The target was a DUF433 domain-containing protein from cyanobacteria (Cyanophyceae). Its site combined a long C-terminal helix, bearing a strip of hydrophobic side chains, with a more polar neighboring surface of loops, strands and helices.

Target sequence: MTQYSLKLPPKLQQEAEKYATDQGITLDNLIIWAIAEKIGSLKQSLDNNNFPDIVYSRNQEGEMIPKLRGTNIQVKTLVVAVKNWQLTPQQVADEYGISEEKVNNVMAFYEQHRQEIDTAHREADLFEIATDKVLESIYNE

Starting sequence of the 93-residue helical minibinder: GIMEKMARARFLARRFNRTHHRLYGFNTKNFESAEEEAEFRRLMVEIHAIAGEALRLFLELAEEVKNPEHRRALYQLYDMLQQIMKNLVKKFQ

Modelled complex:
Amino acid sequence: MTQYSLKLPPKLQQEAEKYATDQGITLDNLIIWAIAEKIGSLKQSLDNNNFPDIVYSRNQEGEMIPKLRGTNIQVKTLVVAVKNWQLTPQQVADEYGISEEKVNNVMAFYEQHRQEIDTAHREADLFEIATDKVLESIYNE
Amino acid sequence: GIMEKMARARFLARRFNRTHHRLYGFNTKNFESAEEEAEFRRLMVEIHAIAGEALRLFLELAEEVKNPEHRRALYQLYDMLQQIMKNLVKKFQ
Repeated sequence: MTQYSLKLPPKLQQEAEKYATDQGITLDNLIIWAIAEKIGSLKQSLDNNNFPDIVYSRNQEGEMIPKLRGTNIQVKTLVVAVKNWQLTPQQVADEYGISEEKVNNVMAFYEQHRQEIDTAHREADLFEIATDKVLESIYNE
Repeated sequence: GIMEKMARARFLARRFNRTHHRLYGFNTKNFESAEEEAEFRRLMVEIHAIAGEALRLFLELAEEVKNPEHRRALYQLYDMLQQIMKNLVKKFQ
């Protein structure tokens, strides 16, 4: 664990300490949460200029996850359906009850965020790939 | 027969992947609405049902295949899915 020393302007520090006390948290925790929140907001603001349908939200571990605005459908969910299951954007749109335009927008977002999306929470991806490989091997024997 | 079980297992693996990805983004300590909480609980019920059926199919297929390498691979899929489900449940405790 590394430490970082931070000098706050006196009025800001006083206000932050009061707010942290009111919320029942430490000043350190308030600062950590504020930084995490600001980073998420900046990611969203940048993507709003180019991809207004994509928003980031925080999961159980605090990781910022891109999803389709107004839904709980993650970008990765739609990308897997199009890329790995070879469904057309219209088929994906029909399955998830969203417009084809939104699916196309998600795919455009993916093209600019490939590494982020391809590497995210891969457990279930690896399981599906392994299952397909085993079943194909049995089928071809 | 074995071909029907294989087709079903492939379908379940796809549904498992989709449902797992949908669950991965939730934060159960900060639901934004009662509807979000209800959706989370529905998806948890669904993924347990999907996993249970897939686990059963892997064992049935392992008994039916003749090639020992395929049987071993099916047992490995069984173990992998069990571990993923353990990780998922632990994630939301």

All structures and binding effects described here were predicted by computation, and none was measured. Each mutant was built on and compared with the parent sequence, meaning the best design up to that point.

## Mutant 1: F58R

F58R, in the binder's second helix, was predicted to leave binding about the same. Phe58 had rested against target Phe127 and Thr131. Arginine kept the first contact and hydrogen-bonded to the threonine, apparently an even exchange.

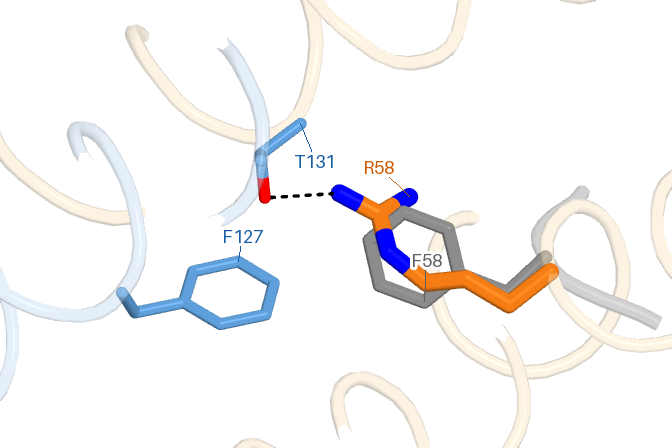
F58R beside target Phe127 and Thr131, with the old side chain gray, the new one orange and target residues blue. These views use one predicted model apiece and draw its polar contacts as dashes; a bond that most other predictions lack is treated as absent in the text.

## Mutant 2: L81I

The calculation was indifferent to L81I in the third helix. Both isomers lay against target Phe127, suggesting that this hydrophobic contact tolerated a change in branching.

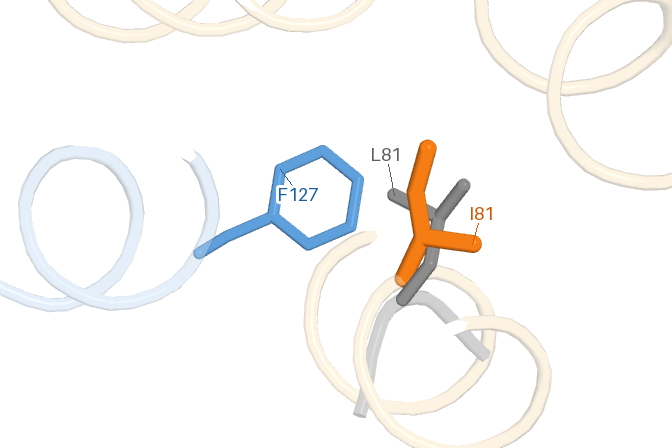
L81I beside target Phe127.

## Mutant 3: R18N and Y24D

Together, the first-helix substitutions R18N and Y24D were predicted to boost binding, and both entered the parent sequence. Asn18 gave up arginine's salt bridge to target Glu95, stayed against Trp85 and hydrogen-bonded to Tyr96. Asp24 lost tyrosine's contacts with target Glu63 and Ile65 but gained a hydrogen bond to His121. Short polar groups may have suited this surface, although neither substitution was tested alone.

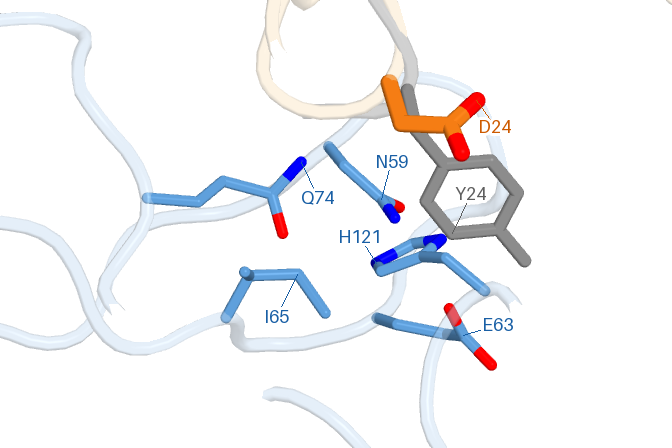
Y24D among target Asn59, Glu63, Ile65, Gln74 and His121.

## Mutant 4: L74W and L81I

Little change in affinity was expected from L74W with L81I, both in the third helix. Trp74 retained target Val134 and Ile138 and also reached Leu135, while Ile81 stayed on Phe127. The added hydrophobic contact brought no evident advantage.

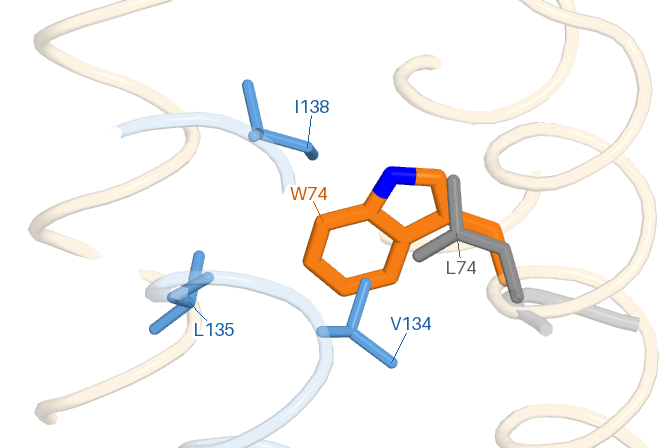
L74W beside target Val134, Leu135 and Ile138.

## Mutant 5: K29N

The K29N mutant was predicted to bind about as tightly as the parent sequence. From the loop after the binder's first helix, both side chains only grazed target Gln60, which probably explained the tolerance.

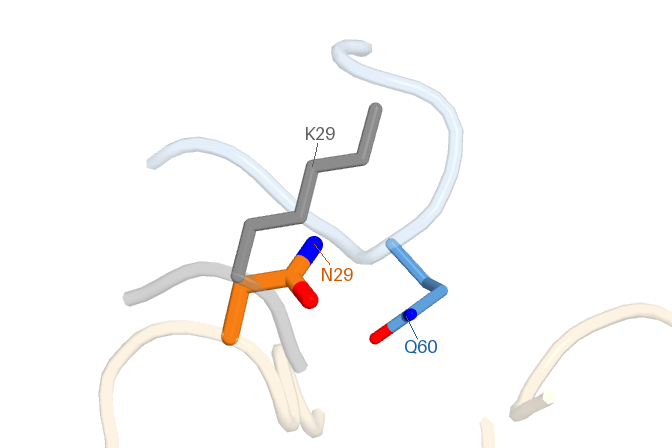
K29N near target Gln60.

## Mutant 6: G25Y and L81W

G25Y with L81W was expected to reduce affinity. At the end of the first helix, Gly25 had formed a backbone hydrogen bond to target Lys67. Tyrosine bonded to the target's Ile65 backbone instead and spread across several neighbors, while Trp81 kept target Phe127 and bonded to Thr131. These extra contacts did not explain the decline, though either bulky ring might have strained the fit.

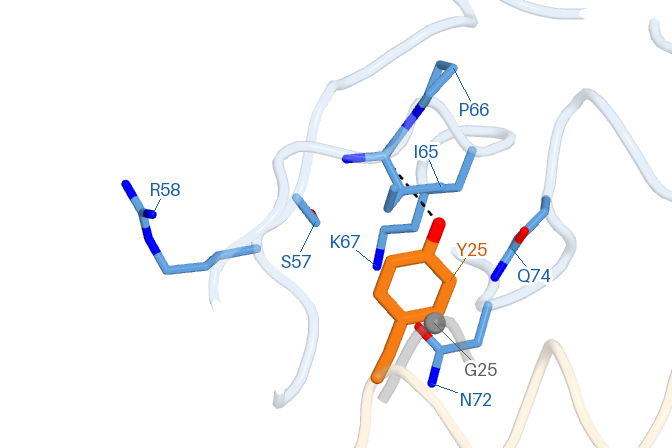
G25Y among target Ser57, Ile65, Lys67, Asn72 and Gln74.

## Mutant 7: N27Y and K91R

The calculation disfavored N27Y combined with K91R. Binder loop residue 27 shifted its contact from target Asn59 to Arg58. Near the end of the third helix, Arg91 still touched target Gln60 but lacked lysine's backbone hydrogen bond to it and the salt bridge to Glu61. Either substitution could have been responsible.

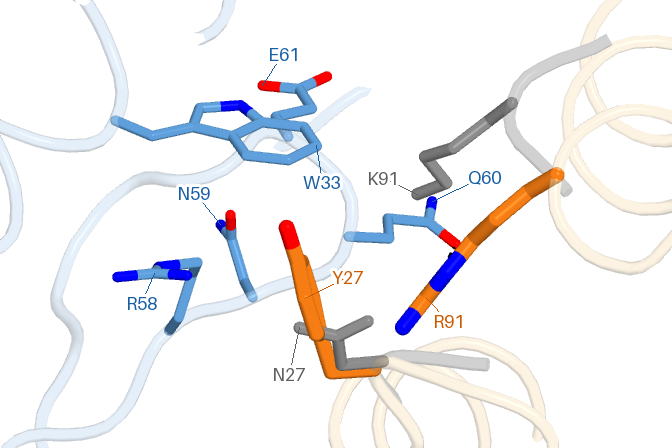
K91R and N27Y with target Trp33, Arg58, Asn59, Gln60 and Glu61.

## Mutant 8: N27E

On its own, N27E was predicted to diminish binding. Glutamate lay against target Asn59 just as asparagine had, and the shifts elsewhere had also appeared with the neutral K29N. The contacts thus left the penalty at this loop position unexplained.

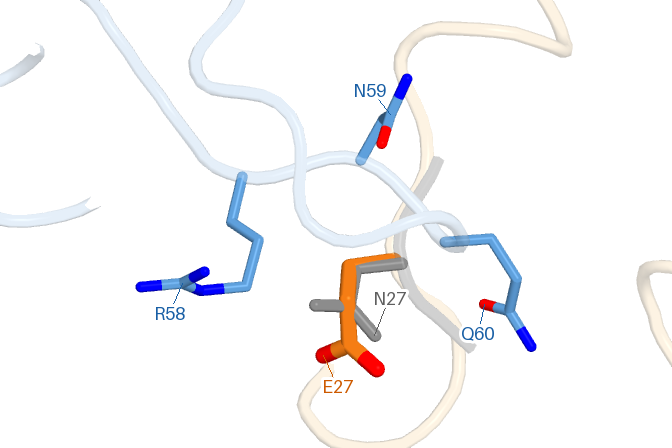
N27E near target Arg58, Asn59 and Gln60.

## Mutant 9: M6L

Predicted binding held roughly steady with M6L, early in the first helix. The shorter leucine kept target Ile138 and Tyr139 but no longer reached Leu135. Binder Ala9 now met that residue, perhaps compensating.

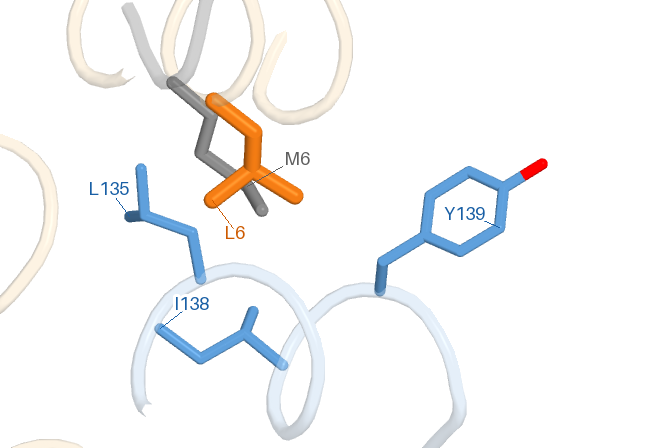
M6L beside target Leu135, Ile138 and Tyr139.

## Mutant 10: D24E and M80W

The mutant carrying D24E and M80W was predicted to bind more tightly and became the parent sequence. Glu24 preserved the hydrogen bond to target His121, despite approaching the like-charged Glu61. In the third helix, Trp80 kept methionine's contacts with target Leu126 and Phe127 and added packing and a hydrogen bond with Glu123, which lost its bond to binder Asn87. An indole, a hydrophobic ring system with an NH donor, plausibly suited this mixed patch, but its contribution was not isolated.

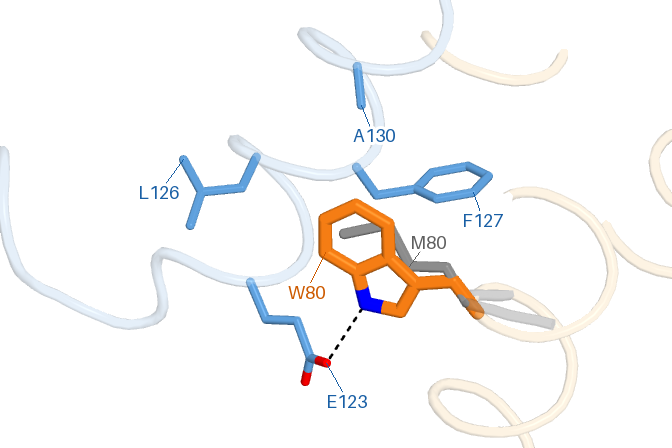
M80W among target Glu123, Leu126, Phe127 and Ala130.

## Mutant 11: E36K

E36K, a charge reversal in the second helix, was expected to reduce affinity. Glu36 had hydrogen-bonded to target Asn72, whereas lysine only skimmed that loop. Lysine's ammonium group cannot accept a hydrogen bond, a possible reason for the loss.

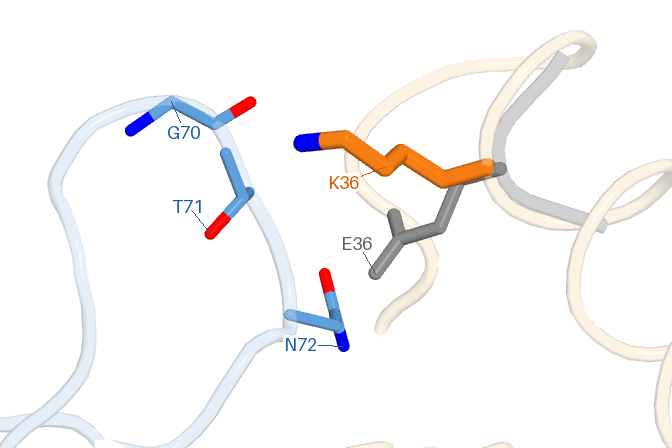
E36K near target Gly70, Thr71 and Asn72.

## Mutant 12: H20I and F26N

With H20I and F26N, the binder was predicted to bind more weakly. In the first helix, Ile20 maintained histidine's contact with target Ala124. In the loop, Asn26 hydrogen-bonded to target Asn72, but the backbone-to-backbone bond between Phe26 and target Gln60 disappeared. That bond may have anchored the loop, although a cost from H20I could not be excluded.

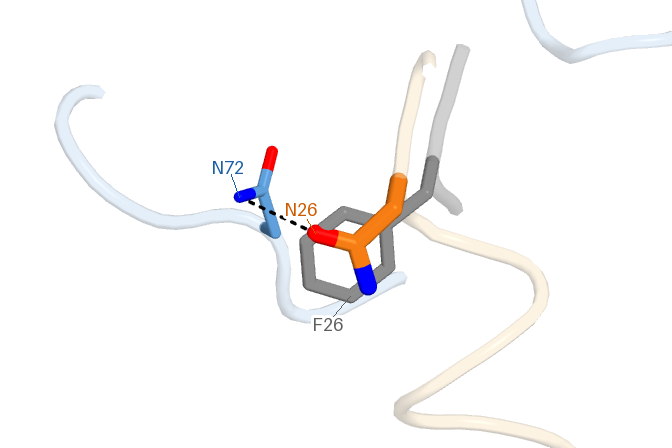
F26N beside target Asn72.

## Mutant 13: T28H and K91N

Pairing T28H with K91N was disfavored by the calculation. The binder's loop residue Thr28 had held target Gln60 through backbone and side-chain hydrogen bonds, and Lys91 had engaged both Gln60 and Glu61. The replacements merely brushed Gln60, so the penalty probably reflected the dismantling of this polar network at one or both positions.

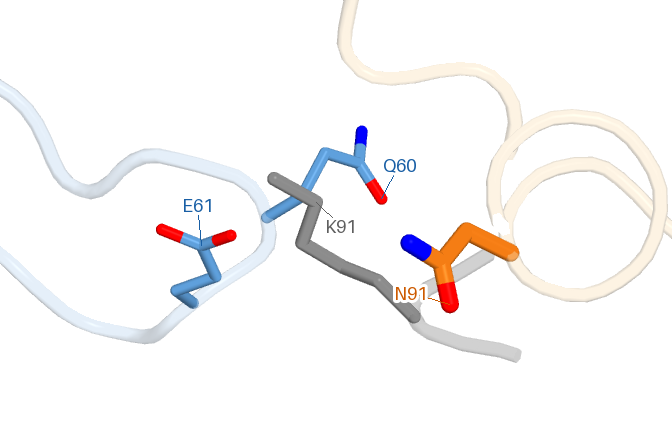
K91N near target Gln60 and Glu61.

## Mutant 14: R22F

R22F, in the first helix, was expected to enhance affinity and was carried forward. Arginine had touched only target Tyr96. Phenylalanine kept that contact, settled against Asn72 and Ile73, and made a backbone hydrogen bond to Asn72. An uncharged ring seemed the better match for this partly hydrophobic patch.

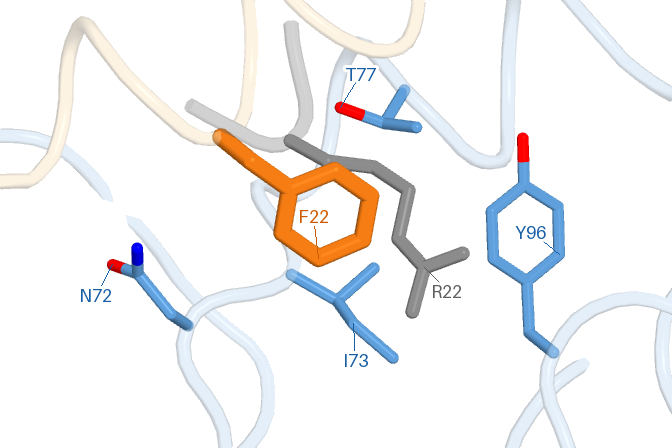
R22F among target Asn72, Ile73, Thr77 and Tyr96.

## Mutant 15: F22P and N27H

F22P with N27H was predicted to diminish binding sharply. Pro22 lost phenylalanine's contacts with target Ile73 and Tyr96 and its bond to Asn72. Lacking a backbone NH, it may also have distorted the helix. Binder residue 27 scarcely met the target before or after, making proline the likelier, though unproven, cause.

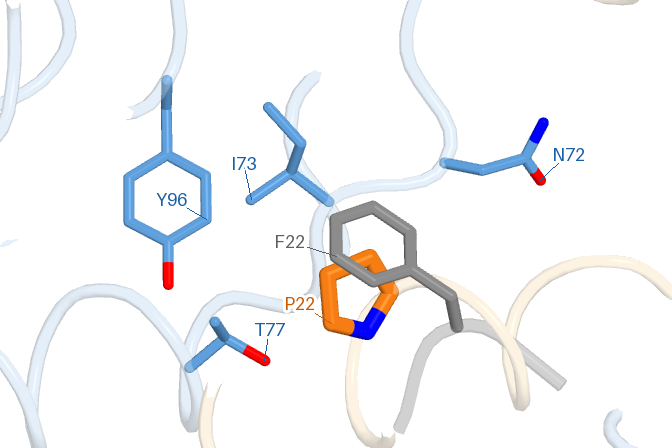
F22P among target Asn72, Ile73, Thr77 and Tyr96.

## Mutant 16: A9F and I84W

The calculation strongly disfavored A9F with I84W, in the first and third helices. Where alanine had hardly reached the target, Phe9 met Thr131 and Leu135. Trp84 kept target Phe127 but exchanged Glu123 for Ala124. Binder Met6, Ala13 and Asn17 all lost contacts along the target's long helix, suggesting that the added bulk wedged the surfaces apart.

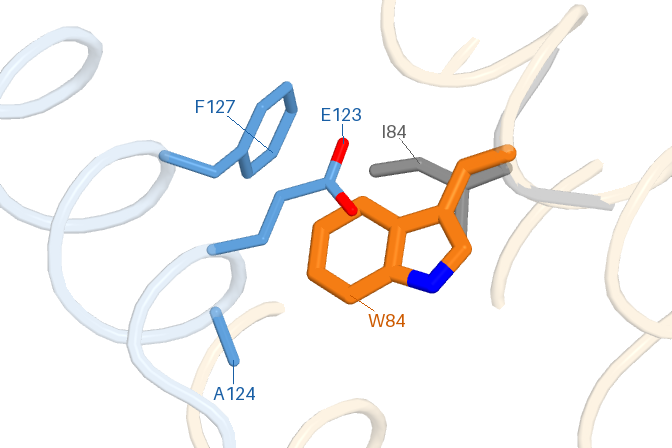
I84W beside target Glu123, Ala124 and Phe127.

## Mutant 17: F58S

F58S was expected to leave affinity essentially unchanged. Serine made no lasting contact with the target, abandoning Phe127 and Thr131. Taken with F58R, this implied that the ring on the second helix contributed little, perhaps because other binder residues covered the same patch.

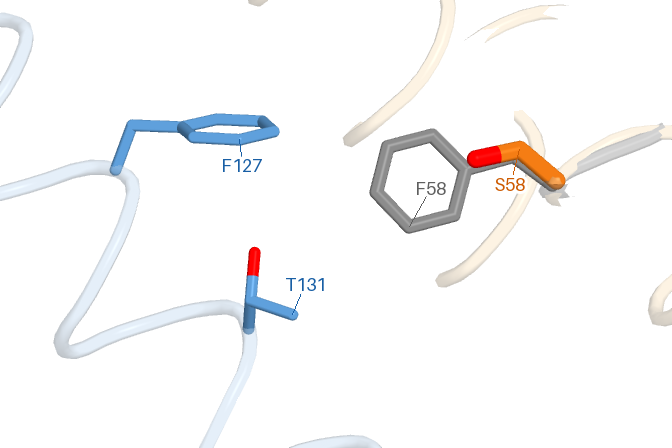
F58S near target Phe127 and Thr131.

## Mutant 18: H21D and K91R

The mutant combining H21D and K91R was predicted to bind far more weakly. His21, in the first helix, had hydrogen-bonded to target Thr77 and Asp125. Aspartate formed a salt bridge with target Lys76 but lost those bonds and placed a negative charge beside Asp125. Since Arg91 preserved the bridge to target Glu61 this time, H21D appeared the more probable cause.

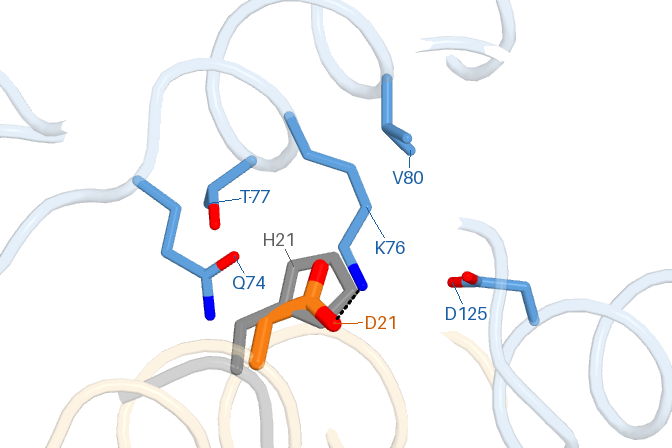
H21D among target Gln74, Lys76, Thr77, Val80 and Asp125.

## The resulting design

Mutant 14 was the best overall, differing from the start by R18N, R22F, Y24E and M80W. It was predicted to bind far more tightly than the starting design, with a confidently modelled interface.

Final sequence: GIMEKMARARFLARRFNNTHHFLEGFNTKNFESAEEEAEFRRLMVEIHAIAGEALRLFLELAEEVKNPEHRRALYQLYDWLQQIMKNLVKKFQ

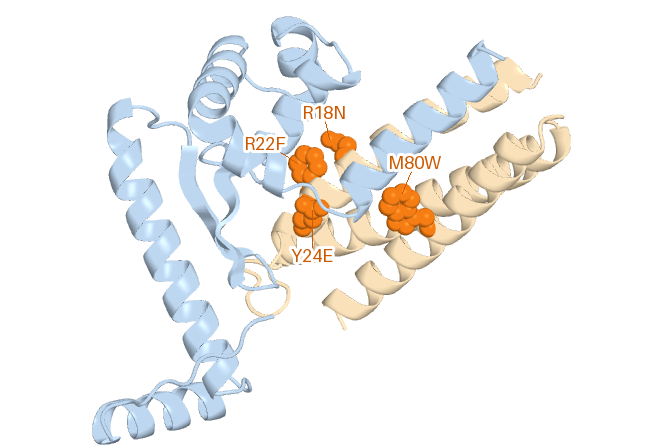
The final complex, with the target pale blue, the binder pale orange and side chains that differ from the start as orange spheres.

Along the target's long helix, the predictions favored hydrophobic cover from binder positions 6, 74, 77, 81 and 84, with tryptophan at 80 where the strip met target Glu123. Conservative substitutions at 6 and 81 were tolerated, as was tryptophan at 74, and position 58 accepted very different side chains.

On the more polar surface, they favored phenylalanine at binder position 22, the only gain isolated to one substitution, amid hydrogen bonds from binder Asn17, Asn18, His21 and Glu24. The preferred design also held target Gln60 through the binder's Phe26 backbone and Thr28, and target Glu61 through Lys91.

The predictions argued against glutamate at binder position 27 and lysine at 36. On the less direct evidence of paired substitutions, they also discouraged aspartate at 21, proline at 22, large rings at 9 and 84 or at 25 and 81, and changes that broke the hydrogen bonds to target Gln60.